Edits to a nanobody against a BamD-like domain

The target is an outer membrane lipoprotein BamD-like domain-containing protein from Planctomycetota.

Target sequence: MVLEKHDYKTSSTKLKSVVDKYPKSGIAPEAQYWLGVSEYKATHNVDALLNAWRKIMNDYPNSIWADKVSFAF

Starting nanobody, numbered sequentially along the chain: QVQLQESGGGLVQPGGSLRLSCAASGSIISINFMGWYRQAPGKQREPVAISYTDGSTNYAEPVKGRFTISRDNAQNKVYLQMNSLKPEDTAVYYCWLNDLEYFELSWGQGTQVTVSS

Computed backbone of the complex, before any changes:
């Protein structure tokens, strides 16, 4: 369920479902990352991106995805 | 590919000021985050300042009130004005850019800042 198209609004819904339904899965940190990207692409709202990525830092602090987003904080 | 070139580093006494510049060139995707990291001898690279695409900024606590980041989007440059410099600010300062199309992070080669009596 990785985003490969420019329809980020539809992808946001699917990615959010993954995180909400399977928050402890190994894919959840990556899904949260792409959720941030897709929400930004749909809205052009920097806060939407940063809020989504901050959840990675908070909820998945040992994930490589937390490290990947750390530059933004 | 994006190339980043820092300039403006040097030797300065405590309390002094420096202004770093970073010029971005190459295949620059239109919208991006830009910022500065630094690395002191024997320490991990640490964040300094961020300029987000919407004009908002973020600063690391040790530099708040002393450092100011700014951008010139027409020239694809970012600046770091460093005032009230302390010996603890001695480090190599790296410019970075993250494009918002592919979310790829690019780094400059670094510029040395030395604050010494």
């Amino acid at each position: 369920m990785v985003l490969e198209k420019h329809d980020y609004k539809t992808s946001s819904t699917k990615l959010k479902s993954v995180v909400d339904k399977y928050p402890k899965s190994g894919i959840a940190p990556e899904a949260q990352y792409w959720l941030g990207v897709s929400e930004y692409k749909a809205t052009h709202n920097v806060d939407a991106l940063l809020n989504a990525w901050r959840k990675i830092m908070n909820d998945y602090p040992n994930s490589i995805w937390a490290d990947k987003v750390s530059f933004a904080f | 590919q994006v190339q980043l070139q820092e300039s403006g580093g040097g030797l300065v006494q405590p309390g002094g000021s420096l202004r770093l510049s970073c010029a971005a060139s190459g295949s620059i995707i239109s919208i991006n985050f830009m910022g500065w990291y630094r690395q002191a001898p024997g320490k991990q690279r640490e964040p300094v300042a961020i300029s987000y695409t919407d004009g908002s900024t973020n600063y690391a606590e040790p530099v708040k009130g002393r450092f100011t980041i700014s951008r010139d989007n027409a020239q694809n440059k970012v600046y770091l004005q460093m005032n009230s410099l302390k010996p603890e600010d001695t480090a190599v300062y790296y410019c970075w850019l993250n494009d918002l199309e592919y979310f790829e992070l690019s780094w400059g080669q670094g510029t040395q800042v030395t604050v010494s009596s």

All structures and binding effects are computational predictions, and none has been tested experimentally.

(1) The variant combining D54L, N58E and E101M underperforms the starting design in silico by a wide margin. Before the edits, CDR3 residue E101 forms a salt bridge with target K41, while in CDR2, N58 grazes target F73 and D54 has no stable contact. The variant cannot be placed reliably on the target. Methionine cannot pair with lysine's charge, a plausible cost, but the edits are not separable.

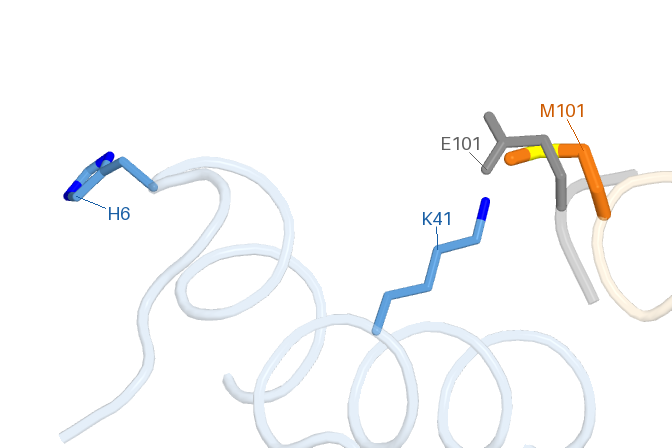
E101M near target H6 and K41, with the old side chain in gray, the new one in orange and target residues in blue. The close-ups each come from a single predicted structure, whose polar contacts are dashed; a bond that most other predictions lack is treated as absent in the text.

(2) I50L, in CDR2, also underperforms heavily. I50 rests against target A72 and F73, whereas leucine yields no dependable binding mode. The two side chains are isomers, so shape probably matters here as well as hydrophobicity.

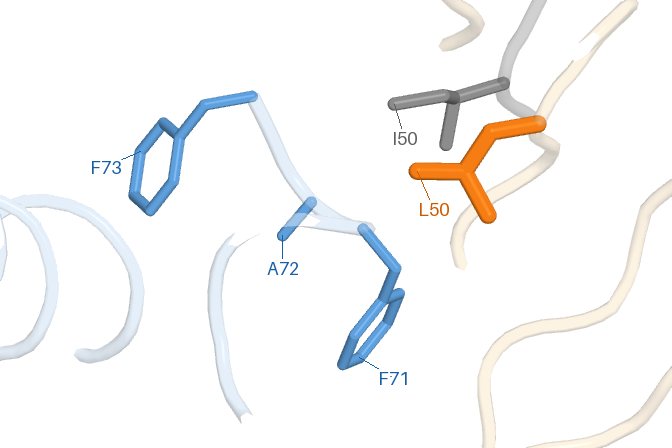
I50L beside target F71, A72 and F73.

(3) With L100I in CDR3, the design underperforms. L100 lies against target Y40, but isoleucine keeps no stable contact, and binder F33 loses target V46. Branching nearer the backbone may prevent the side chain from reaching the tyrosine ring.

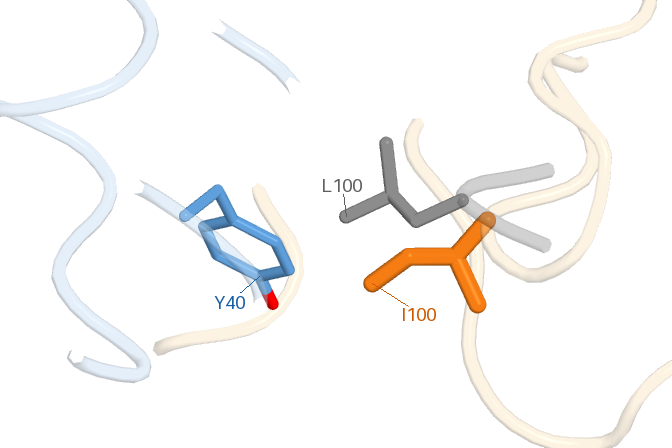
L100I beside target Y40.

(4) D54S outperforms the starting design in silico and becomes the working design. Neither aspartate nor serine contacts the target consistently, though binder F103 gains packing against target Y40. Removing the charge may help indirectly, but the local contacts offer no explanation.

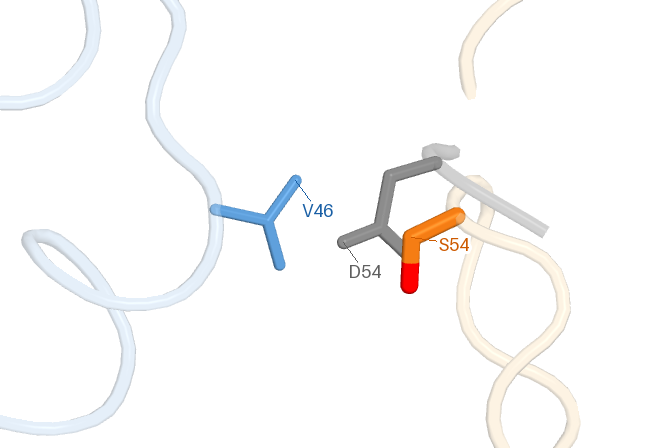
D54S near target V46.

(5) Together, L100F and F103Y fall far below the working design. The original CDR3 residues cover a largely hydrophobic helical surface, L100 meeting target Y40 and F103 meeting V37, Y40, L49 and W53. No reliable complex emerges for the variant. Extra bulk at 100 or a hydroxyl at 103 could disturb this fit.

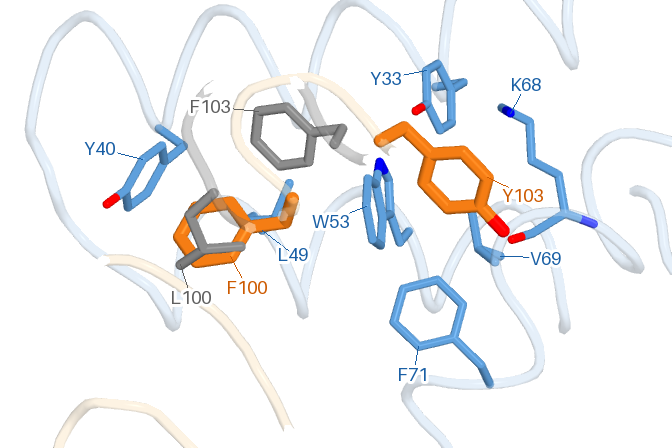
L100F and F103Y, overlaid on the earlier design's pose, near target Y40, L49 and W53.

(6) The variant carrying F33S, T53D and F103L underperforms severely. F33, in CDR1, normally sits on target V46, L49 and L50, next to the patch covered by F103, while T53 only brushes target V46. The variant has no well-defined placement. Stripping both rings from a nonpolar surface is a likely cause, although the new charge may contribute.

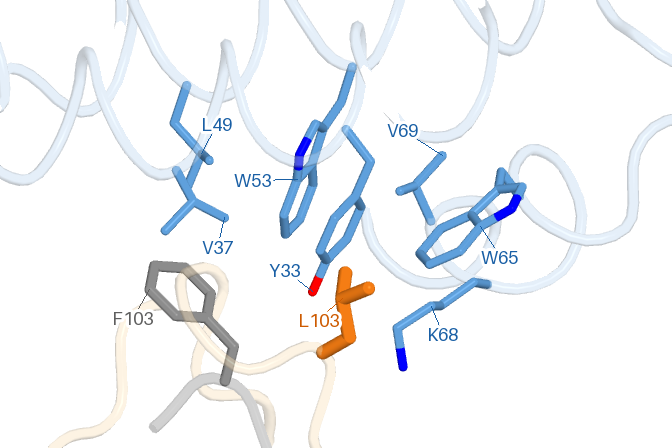
F103L, overlaid on the earlier design's pose, near target V37, L49 and W53.

(7) Y52R with N98Q underperforms the working design. In CDR2, arginine keeps the tyrosine's packing on target L50, but loses its hydrogen bond to the target A72 backbone and brings a positive charge close to target R54. In CDR3, Q98 touches target F71 as N98 does. The lost bond and charge repulsion may outweigh a new hydrogen bond between framework Y37 and target S70.

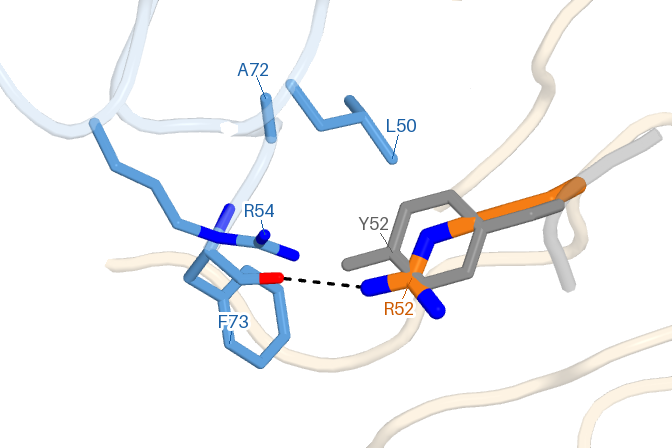
Y52R among target L50, R54, A72 and F73.

(8) L105W, in CDR3, underperforms by a large margin. Tryptophan leans on target F71 just as leucine does, and gains no other partner. The contacts leave the drop unexplained, though the larger ring may be hard to accommodate in these surroundings.

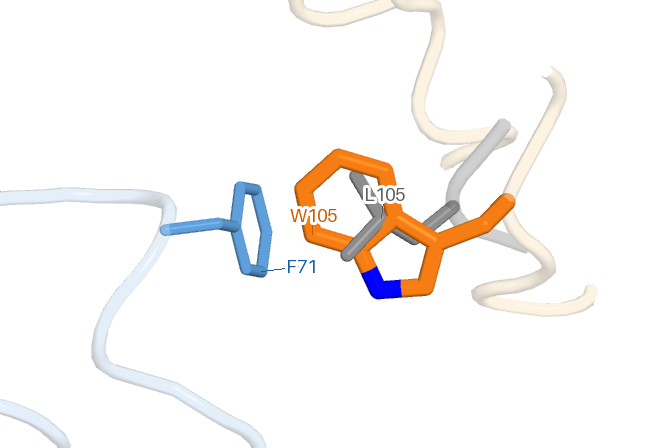
L105W beside target F71.

(9) L105A likewise underperforms sharply. The leucine's contact with target F71 gives way to an uncertain binding mode. A methyl group is probably too short to cover the aromatic ring.

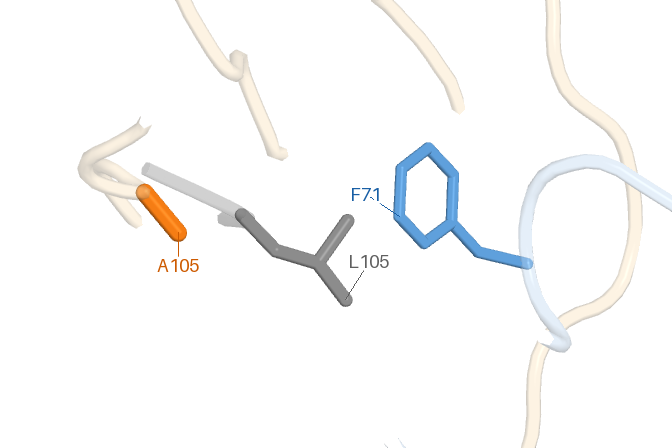
L105A beside target F71.

(10) Pairing F33G with N58Y leaves the design far behind the working design. Glycine removes the ring that covers target V46, L49 and L50, and tyrosine adds bulk where N58 skims target F73. The variant cannot be positioned with confidence. Lost hydrophobic packing is a reasonable explanation, but neither edit is tested alone.

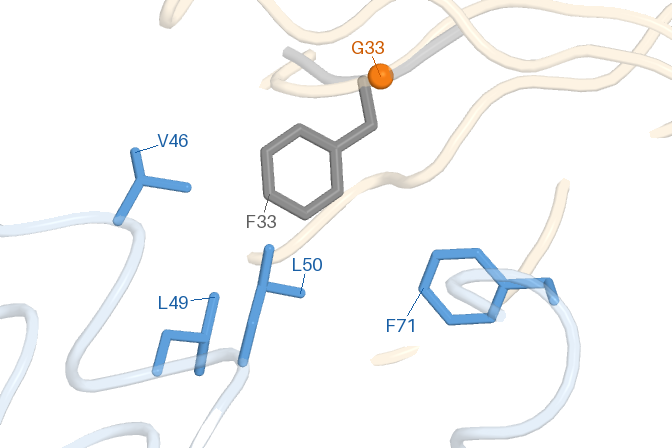
F33G, overlaid on the earlier design's pose, near target V46, L49 and L50.

(11) I31D with T53N outperforms in silico, and both edits enter the working design. In CDR2, asparagine trades threonine's marginal contact with target V46 for a hydrogen bond to target Y40. In CDR1, I31 only grazes Y40, and aspartate makes no stable contact. Binder Y52 and S54 now pack against V46, while F103 loses Y40. The new hydrogen bond may account for some of the gain.

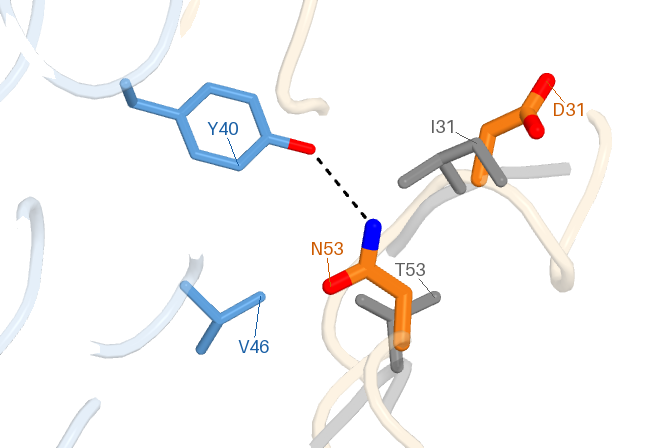
I31D and T53N near target Y40 and V46.

(12) The combination of I50V, S54R and F103Y underperforms heavily. The shorter valine keeps target A72 but loses F73. Y103 retains target V37 and W53 and meets K41, but gives up L49. Arginine preserves the serine's contact with target V46 and adds a hydrogen bond to the target H44 backbone, which apparently cannot offset the lost nonpolar packing.

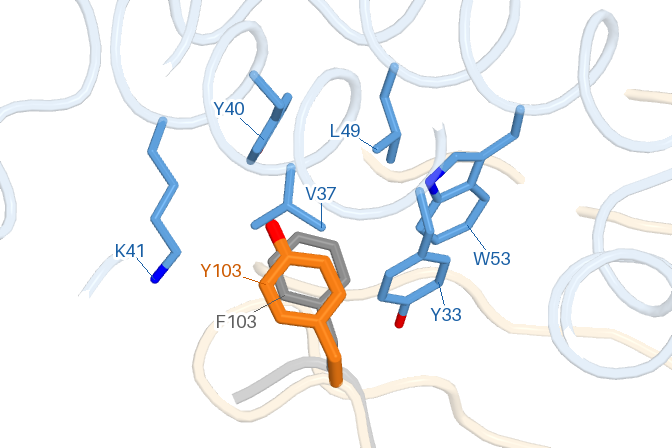
F103Y among target V37, K41, L49 and W53.

(13) I29F, N98L and L105W together outperform the working design in silico and are all carried forward. Position 29, in CDR1, has no stable contact before or after. Leucine at 98 packs on target W53, whereas asparagine meets F71. W105 keeps target F71, adds W53, K68 and V69, and hydrogen-bonds to target Y33. Elsewhere, binder D31 bonds to target Y40, F33 reaches target A72, and framework R45 bonds to the target D67 backbone, while binder Y52 and S54 lose V46. Since L105W alone underperforms in variant 8, its effect seems to depend on context. L98 may help seat the ring, but I29F and the edits at 31 and 53 also distinguish the two variants.

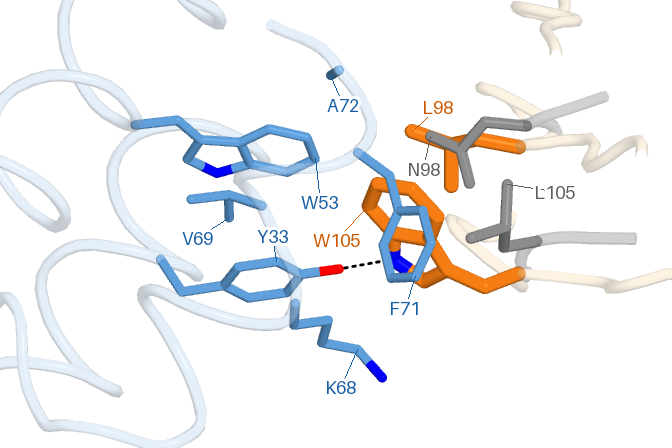
N98L and L105W among target Y33, W53, K68, V69 and F71.

(14) With I50T, Y52K and F103Y, the design underperforms by a wide margin. Threonine only skims target F71, A72 and F73, replacing isoleucine's packing on the latter two. Lysine keeps target L50 but not the hydrogen bond to A72, and Y103 loses target W53. Binder F33 also loses target L49, and hydrogen bonds from binder R45 to target S70 and from the binder L100 backbone to target K41 disappear. Greater polarity probably suits this hydrophobic surface poorly.

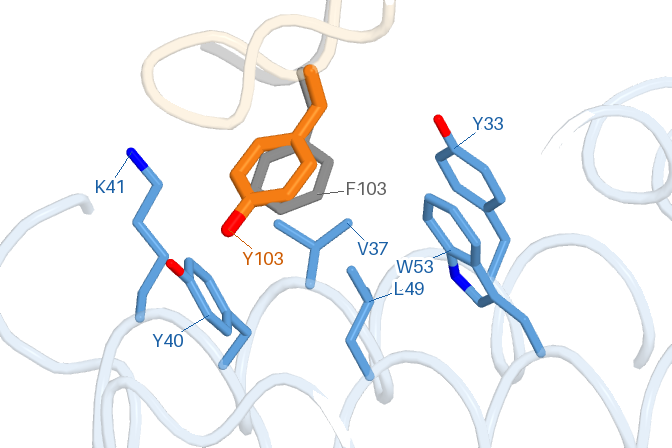
F103Y among target V37, Y40, K41, L49 and W53.

(15) F33L with Y52A underperforms severely. The nanobody shifts, with L33 keeping target V46 and L49 but losing L50 and A72. A52 meets target Y40 and V46 in place of the tyrosine's L50 packing and A72 hydrogen bond. Binder D31 exchanges its bond to Y40 for a salt bridge with target K41, and binder R45 loses its links to target D67. Binder P47 and I50 gain target F73 and L50, respectively, but the rearrangement suggests that the original rings help fix the orientation.

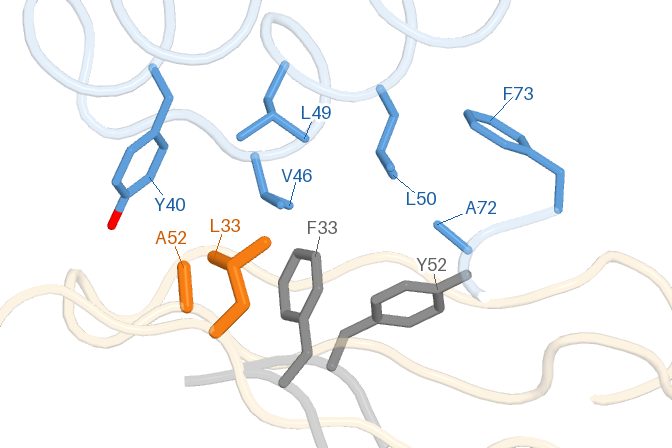
F33L and Y52A near target Y40, V46, L49, L50 and A72.

(16) D31N performs about on par with the working design and is not adopted. Asparagine keeps the hydrogen bond to target Y40, so a charge seems unnecessary at 31. Binder N53 loses its bond to Y40 and binder E101 its salt bridge with target K41, at no evident net cost.

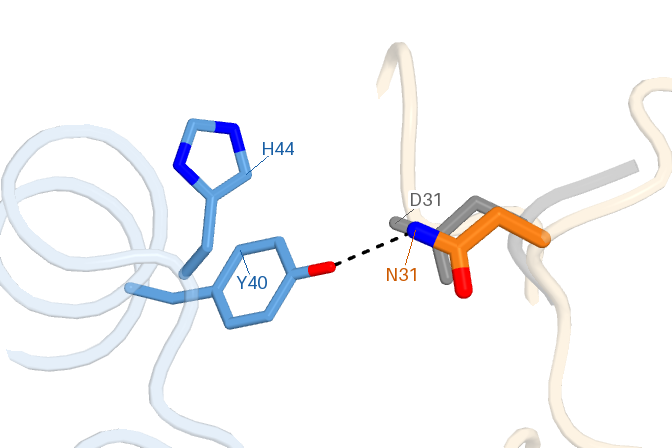
D31N near target Y40 and H44.

The best design is variant 13, which carries I29F, I31D, T53N, D54S, N98L and L105W. It far outperforms the starting design in silico, and its interface is predicted with confidence.

Final sequence: QVQLQESGGGLVQPGGSLRLSCAASGSIFSDNFMGWYRQAPGKQREPVAISYNSGSTNYAEPVKGRFTISRDNAQNKVYLQMNSLKPEDTAVYYCWLLDLEYFEWSWGQGTQVTVSS

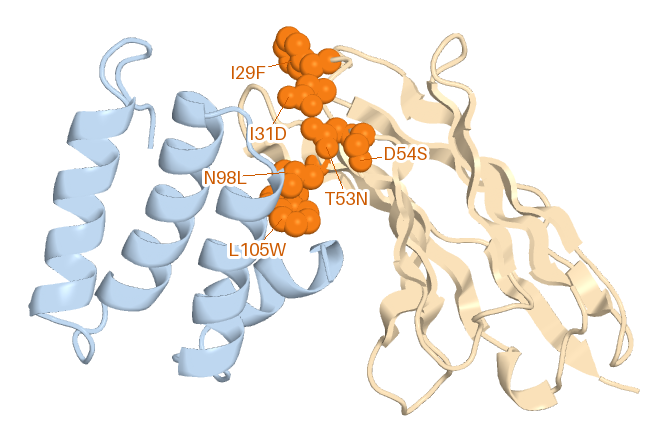
The final complex, with the target in pale blue, the binder in pale orange and side chains that differ from the start as orange spheres.

The predictions favor closely fitted hydrophobic side chains across the target's helical surface. Binder F33 covers target V46, L49, L50 and A72, and binder F103 covers V37, Y40, K41, L49 and W53. Isoleucine suits position 50 against target A72 and F73, and leucine suits position 100 against target Y40. Binder Y52 combines packing on L50 with a hydrogen bond to the A72 backbone. Target F71 is surrounded by binder Y37, R45, W96, W105 and W107, with W105 favored only in the later design that includes L98.

Polar partners complete the modeled interface: aspartate or asparagine at 31 and asparagine at 53 for target Y40, binder E101 for target K41, and binder R45 for target D67 and S70. The predictions disfavor swapping leucine and isoleucine at 50 or 100, and truncating 105 to alanine. They also argue against smaller or more polar residues at 33, 50 and 103, and against a positive charge at 52 near target R54, although these edits are seen only in combination with others.